Fitting an antibody to a STAS/SEC14 domain-containing protein

An isoleucine at the start of a helix marks this site on a STAS/SEC14 domain-containing protein from Hymenobacteraceae. With a nearby phenylalanine and methionine, it forms a hydrophobic patch bordered by polar groups. The binder is an antibody Fv. All structures and outcomes here are computed predictions, untested in the laboratory.

Target sequence: MLAQEQSTVLQFGQASLRLVYDAKNGWIYGDWIGVHSLNSIQKGMNTLLEWIQQTGASKYLSDNTNIVGGWNTANEWLADVWTPLAVDAGMRYVAHVLAPGIFGQMSMEALEPQINNMVTLQLFDSIEDAQHWLSEQ

Starting antibody: VH: DVQLQQSGAELVRPGASVKLSCKASGYTITDSIVHWVKQTPVHGLEWIGAILVLFDHTAYSQKFKGKATKTADKSSSTAYMELRSLTSEDSAVYYCTIAEPDHDYMQYWGQGTLVTVSS VL: DIVMTQSPKSMSMSVGERVTLSCKASENVRNFLSWYQQKPEQSPKLLIYGASNRATGVPDRFTGSGSATDFTLTLSSVQAEDLADYYCGQFVRLPVTFGAGTKLELK

The two are predicted to dock like this:
């Protein structure tokens, strides 16, 4: 397990993912920025999975405040492939900060019923509420 | 060149149902959201709901839950909306409109379908 | 639901005049605000997206401005073909909501 906060930025053209291991709170923070493709989502989520495996963190804070558009093309892979692997690695709780905009909201609404039997997932309009909830899990 | 062709005008009796269609040409709707919008002189533009086609996931305005049902056929790039238990309040022009994957606004609009409910 | 309030309800203008239309949101919609033009017997047409970006083919006499809750559509010099109904709509979250519209008429 990591003893200190770590961060990295994965760059996908104009889009990015910043991953932060918050050692104080014991969760991984993902800051998704810009327009993402299936490929960029898979690369970002697989790096997140590696971090879950290395840290043993059971909590993930997914921040979509700055994402643009939706990720519905990735939902099948997220539900059928990634989430089972993350649960096997120890993930239990996901706090998700919703993207502004219709596409992101509908993408998450489509994903939620496919994964909520595997993890405890809660959706939030603000990162502050998401952090508060996640700290109590 | 993107075009949305909607089905023709409908004259129906109260209590009946109608199924409207919206076919995209020059565009594949699979990764898109198809919205449906009602227009009347009294209420202007009202959002009915939308379908995220890839996952067959729907969202509805609370006013239209139970009134409208949306489906889509990916292979023909056609979206459908069924309105049921029609009343005179359902008489309107109905539009389909599409948001592209990278955008949250209604960029392409169909020509509209007039539905008239009369006894 | 986010309420979109447009003003004025209608206005009569002469060709060449500057027109300013207002759209106010009941909650912060950031820049997820679009403007639509609708001429008689036609479907709505996208004019402005993201509060201030002109859609392809829209003349530069149309200018969108504002953010958060207060938005303005300005026509710098109204032309005869600009006589239409104008609607704003927010796309920040579901349900999508529209203003009641502003009718622009020729004197």

Antibody residues are labelled HC (heavy chain) or LC (light chain) and numbered sequentially along each chain; unlabelled residues belong to the target. Each mutant is compared with the template, the best design so far.

The first mutant has histidine in place of HC Phe55, serine in place of both HC Ala99 and HC Pro101, and isoleucine in place of LC Val92. HC Phe55 lies against Asn75, Glu76, Ala110 and Gln114, the next two graze Phe103, and LC Val92 meets Pro100, Gly101 and Gln105. The modelled interface improves, and this becomes the template. HC His55 hydrogen-bonds to Asn75 and the Asn72 backbone, while HC Ser99 settles against Phe103. A polar ring plausibly suits this polar edge, though the four replacements share the credit.

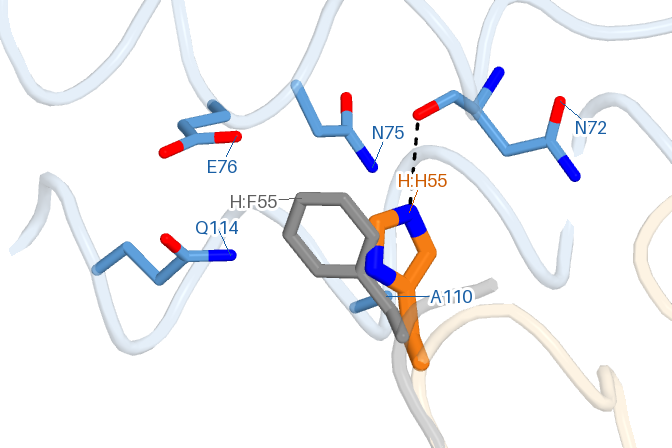
Histidine in place of HC Phe55 near Asn72, Asn75 and Ala110, with the old side chain gray, the new one orange and target residues blue. The close-ups each come from a single predicted structure, whose polar contacts are dashed; only those that persist from model to model count as bonds in the text.

Next come tryptophan in place of HC His55, phenylalanine in place of HC His103, valine in place of HC Asp104 and histidine in place of LC Arg30. HC His103 only brushes Phe103, but the others make hydrogen bonds, HC Asp104 to the backbone of Ile102 and Phe103, and LC Arg30 to that of Thr65. The modelled interface deteriorates sharply, leaving no reliable pose. One likely cause is that valine cannot accept hydrogen bonds from the exposed amides at the helix's start.

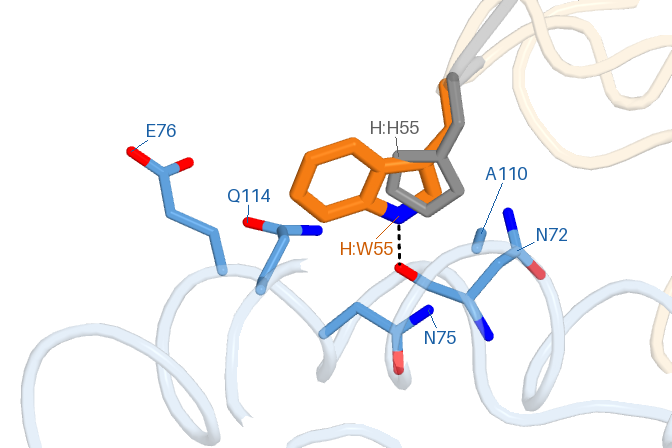
Tryptophan in place of HC His55, with Asn72, Asn75 and Glu76.

The third mutant carries only glutamate in place of HC Asp102, which touches Gly69 and bonds to the Gly70 backbone. The modelled interface is essentially unchanged, and the template stays. Glutamate merely skims Val35, Val68, Gly69 and Phe103, so the lost bond seems dispensable.

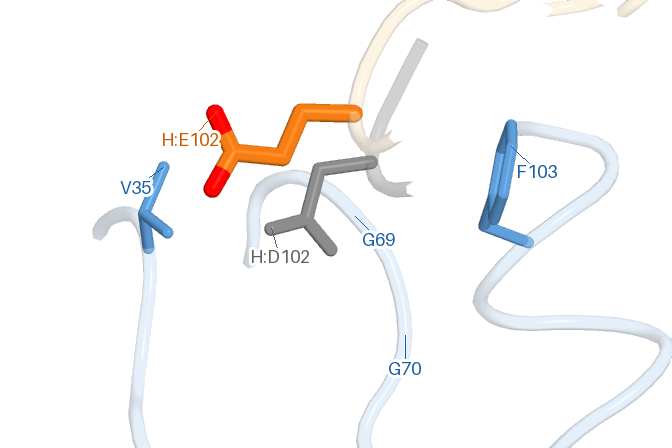
Glutamate in place of HC Asp102, with Val35, Gly69 and Gly70.

The fourth has lysine in place of HC Asp31, leucine in place of HC His103, and glutamine in place of both HC Leu52 and LC Leu94. The first two make glancing contacts. HC Leu52 rests on Asn72 and Met106, and LC Leu94 on Ile102, Gln105 and Met106. Here the modelled interface deteriorates greatly. Both glutamines lose Met106, and LC Gln94 also loses its backbone bond to Gln105, suggesting poorer coverage of the patch.

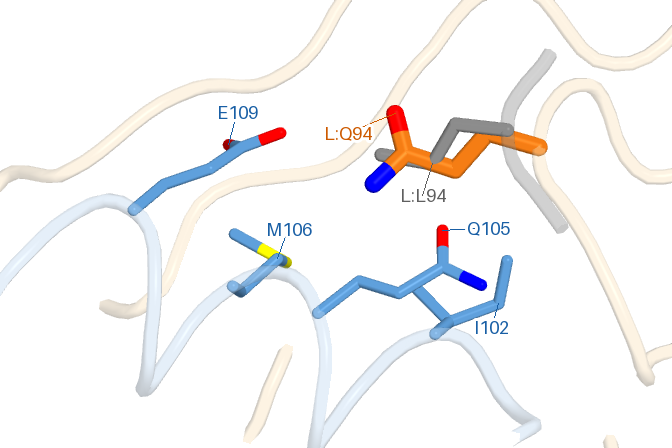
Glutamine in place of LC Leu94, with Ile102, Gln105 and Met106.

The fifth combines aspartate in place of HC Leu52, glutamate in place of HC Asp102, serine in place of HC His103 and tyrosine in place of LC Phe91. The old residues meet, respectively, Asn72 and Met106, Gly69 and Gly70, Phe103, and Ile102. The modelled interface improves, giving a new template. HC Glu102 reaches Val35, HC His35 meets Ile102, HC Ala59 meets Met106, and HC His55 trades its backbone partner from Asn72 to Thr73. The other replaced positions lose contact, so the gain may reflect a general resettling.

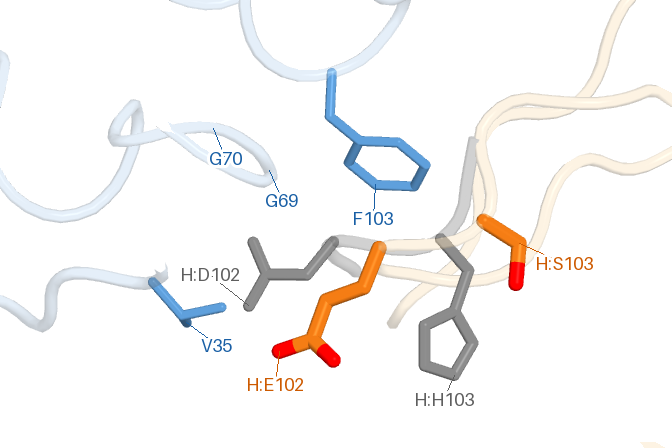
Glutamate in place of HC Asp102 and serine in place of HC His103, with Val35, Gly69 and Phe103.

The sixth has threonine in place of both HC Ser32 and HC Asp104, serine in place of HC His57 and glutamine in place of LC Leu94. HC Ser32 grazes Phe103, HC Asp104 and LC Leu94 both touch Ile102, and HC His57 covers Met106 and Ala110 while bonding to Glu109. A severe deterioration follows, with no dependable modelled pose. Serine and threonine are probably too short to reproduce the original hydrogen bonds.

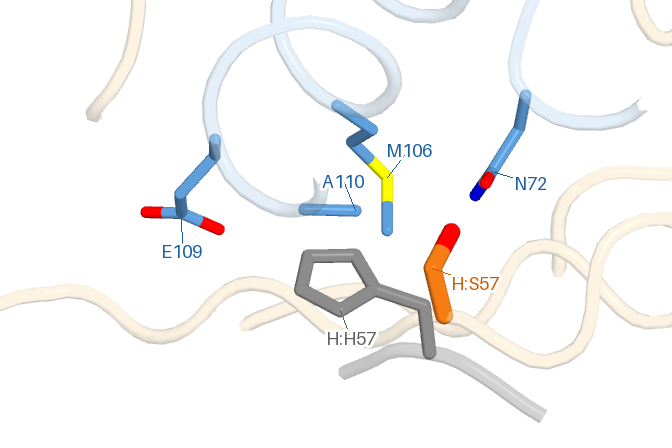
Serine in place of HC His57, laid onto the earlier design's pose, with Met106, Glu109 and Ala110.

The seventh brings arginine in place of HC Ser32, aspartate in place of HC Glu102, and leucine in place of both HC Ala50 and LC Ile92. These positions lie beside Phe103, Val35, Met106 and Pro100, respectively. The modelled interface deteriorates badly, and the pose becomes uncertain. Larger side chains at HC 32 and HC 50 may crowd the patch, but no dependable contacts are available to check this.

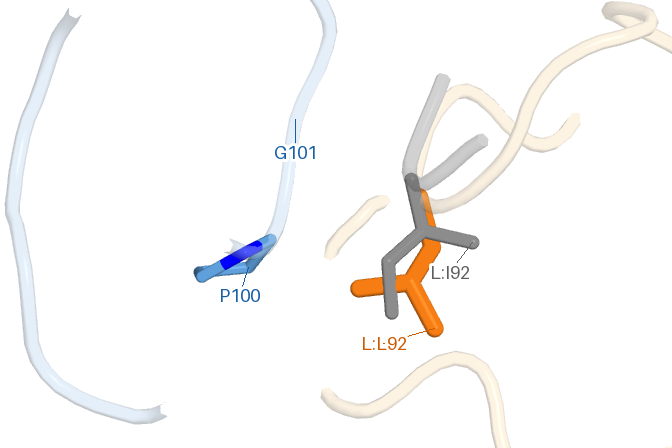
Leucine in place of LC Ile92, with Pro100 and Gly101.

The eighth has valine in place of HC Ile51, leucine in place of both HC Asp52 and HC Ala59, and glutamate in place of LC Arg93. The three HC residues border Met106, while LC Arg93 forms a salt bridge with Asp125 and bonds to the Ala99 backbone. The result is a steep deterioration of the modelled interface. The leucines add packing, but both arginine interactions vanish, as does the bond from HC His57 to Glu109. Putting an acid near Asp125 is a likely liability.

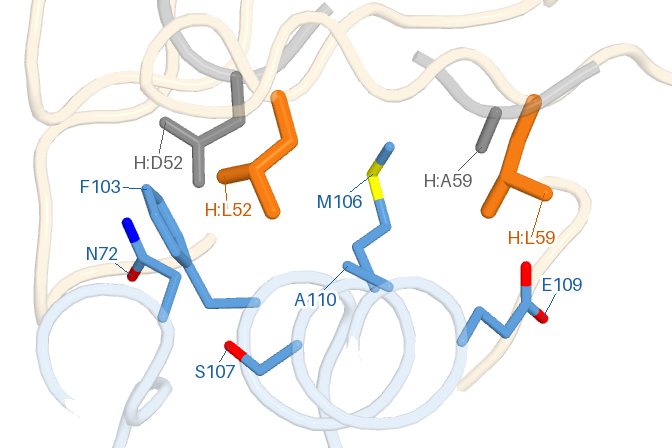
Leucine in place of HC Asp52 and HC Ala59, with Asn72, Met106 and Glu109.

The ninth uses valine in place of HC Ile33, arginine in place of HC Ser99, lysine in place of HC Ser101 and glutamate in place of HC Asp104. HC Ile33 spans Ile102, Phe103 and Met106, the serines adjoin Phe103, and the aspartate bonds to the helix backbone. The modelled interface deteriorates markedly. Glutamate keeps those bonds, but both it and valine lose their packing against Ile102. Two long cations beside Phe103 may also fit poorly.

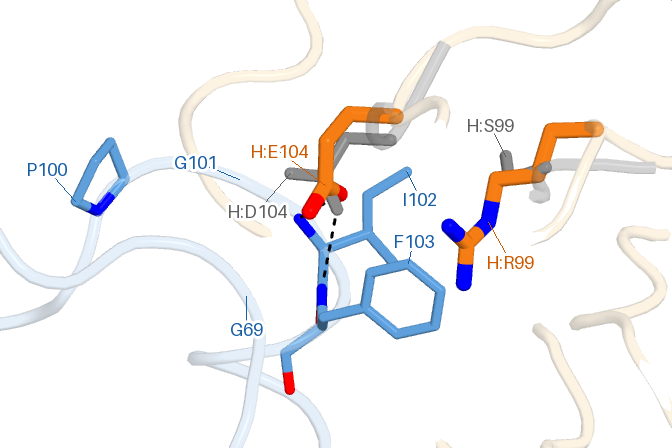
Glutamate in place of HC Asp104 and arginine in place of HC Ser99, with Gly101, Ile102 and Phe103.

The tenth has valine in place of HC Ala50, arginine in place of HC Ser101, glycine in place of HC Glu102 and phenylalanine in place of LC Leu94. The originals contact, in order, Met106, Phe103, Val35, and Ile102 with Gln105. The modelled interface deteriorates substantially. LC Phe94 reaches Met106 and Glu109, yet the Val35 contact disappears, along with the bonds from HC His55 to Thr73 and HC His57 to Glu109. Added bulk may displace these neighbours.

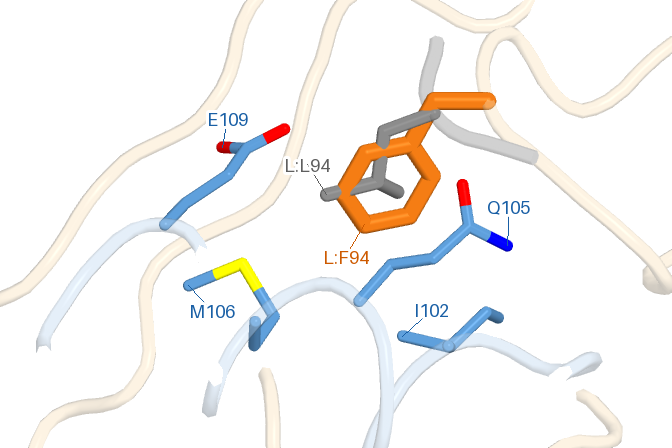
Phenylalanine in place of LC Leu94, with Ile102, Met106 and Glu109.

The eleventh carries leucine in place of HC Ala50, valine in place of HC Thr58, isoleucine in place of HC Asp104 and phenylalanine in place of LC Arg93. The first two adjoin Met106, and the others hold the helix backbone and Asp125. The modelled interface deteriorates drastically, with no trustworthy pose. Removing two charged anchors could explain this, as could crowding at Met106.

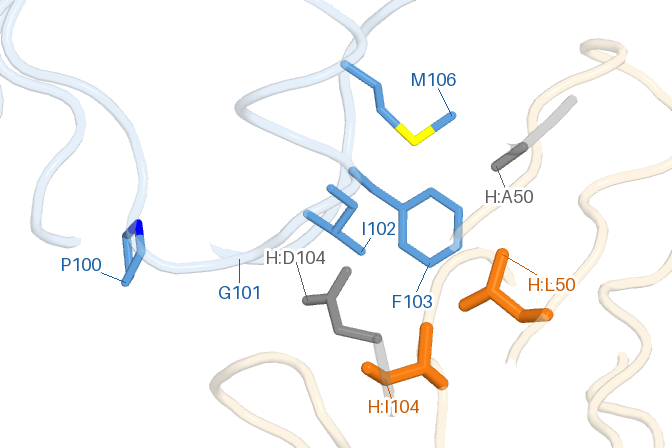
Isoleucine in place of HC Asp104 and leucine in place of HC Ala50, with Ile102, Phe103 and Met106.

The twelfth has threonine in place of LC Val96, which touches Ile102. The modelled interface holds steady, and the template is retained. Threonine makes no lasting contact, implying that the valine contributes little.

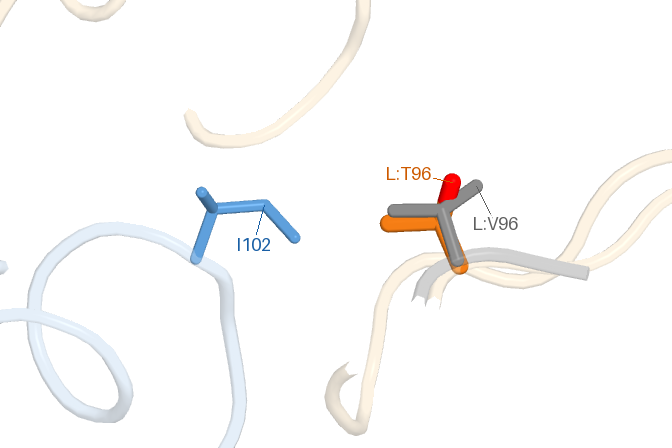
Threonine in place of LC Val96, with Ile102.

The thirteenth puts glycine in place of HC Thr58, which grazes Met106 and Glu109. Little changes in the modelled interface, and the replacement is not kept. The same faint contacts persist, so the side chain appears unimportant.

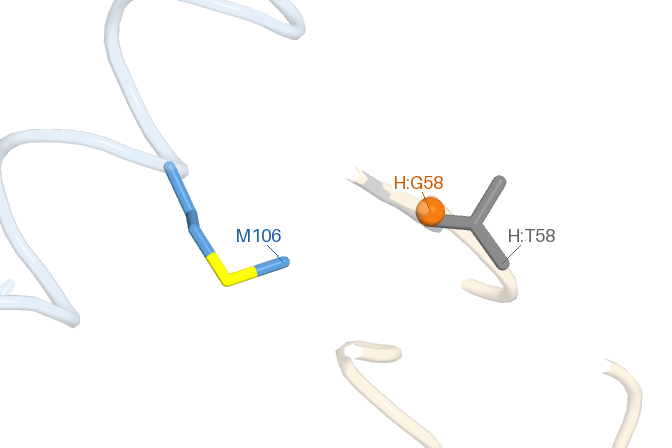
Glycine in place of HC Thr58, with Met106.

The fourteenth has serine in place of HC His35, which sits against Ile102. The modelled interface improves, and this becomes the template. Serine hardly reaches Ile102 and some LC packing is lost, but the backbones of LC Ile92 and LC Leu94 gain hydrogen bonds to Gln105. The smaller residue may give the helix room to settle.

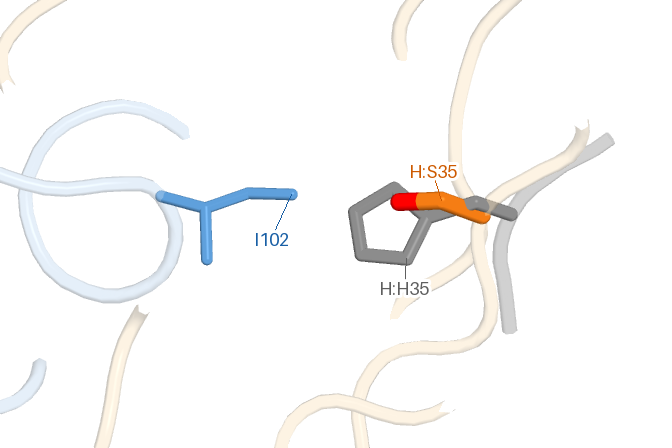
Serine in place of HC His35, with Ile102.

This design, combining the first, fifth and fourteenth mutants, is the best overall. Its modelled interface is confidently predicted and greatly improved over the start.

Final antibody: VH: DVQLQQSGAELVRPGASVKLSCKASGYTITDSIVSWVKQTPVHGLEWIGAIDVLHDHTAYSQKFKGKATKTADKSSSTAYMELRSLTSEDSAVYYCTISESESDYMQYWGQGTLVTVSS VL: DIVMTQSPKSMSMSVGERVTLSCKASENVRNFLSWYQQKPEQSPKLLIYGASNRATGVPDRFTGSGSATDFTLTLSSVQAEDLADYYCGQYIRLPVTFGAGTKLELK

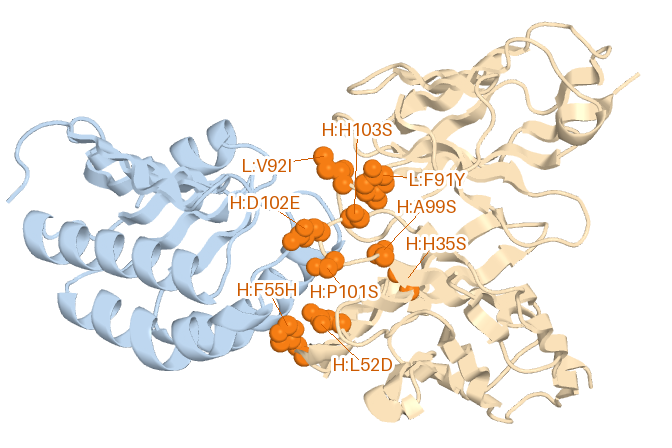
The final complex, with the target pale blue, the antibody pale orange and side chains that differ from the start as orange spheres.

The predictions favor covering Ile102, Phe103 and Met106 with moderate aliphatic side chains, as at HC Ile33 and LC Leu94, with small residues at HC 35 and HC 50. Around this core they favor aspartate at HC 104 for the helix backbone, arginine at LC 93 for Asp125, and histidine at HC 57 for Glu109. Polar HC His55 and HC Asp52 suit Thr73 and Asn72, while LC Ile92 covers Pro100 and offers its backbone to Gly101 and Gln105. They disfavor bulk near Met106, long cations beside Phe103, and giving up polar anchors for extra packing, although these warnings come from mutants with several replacements at once.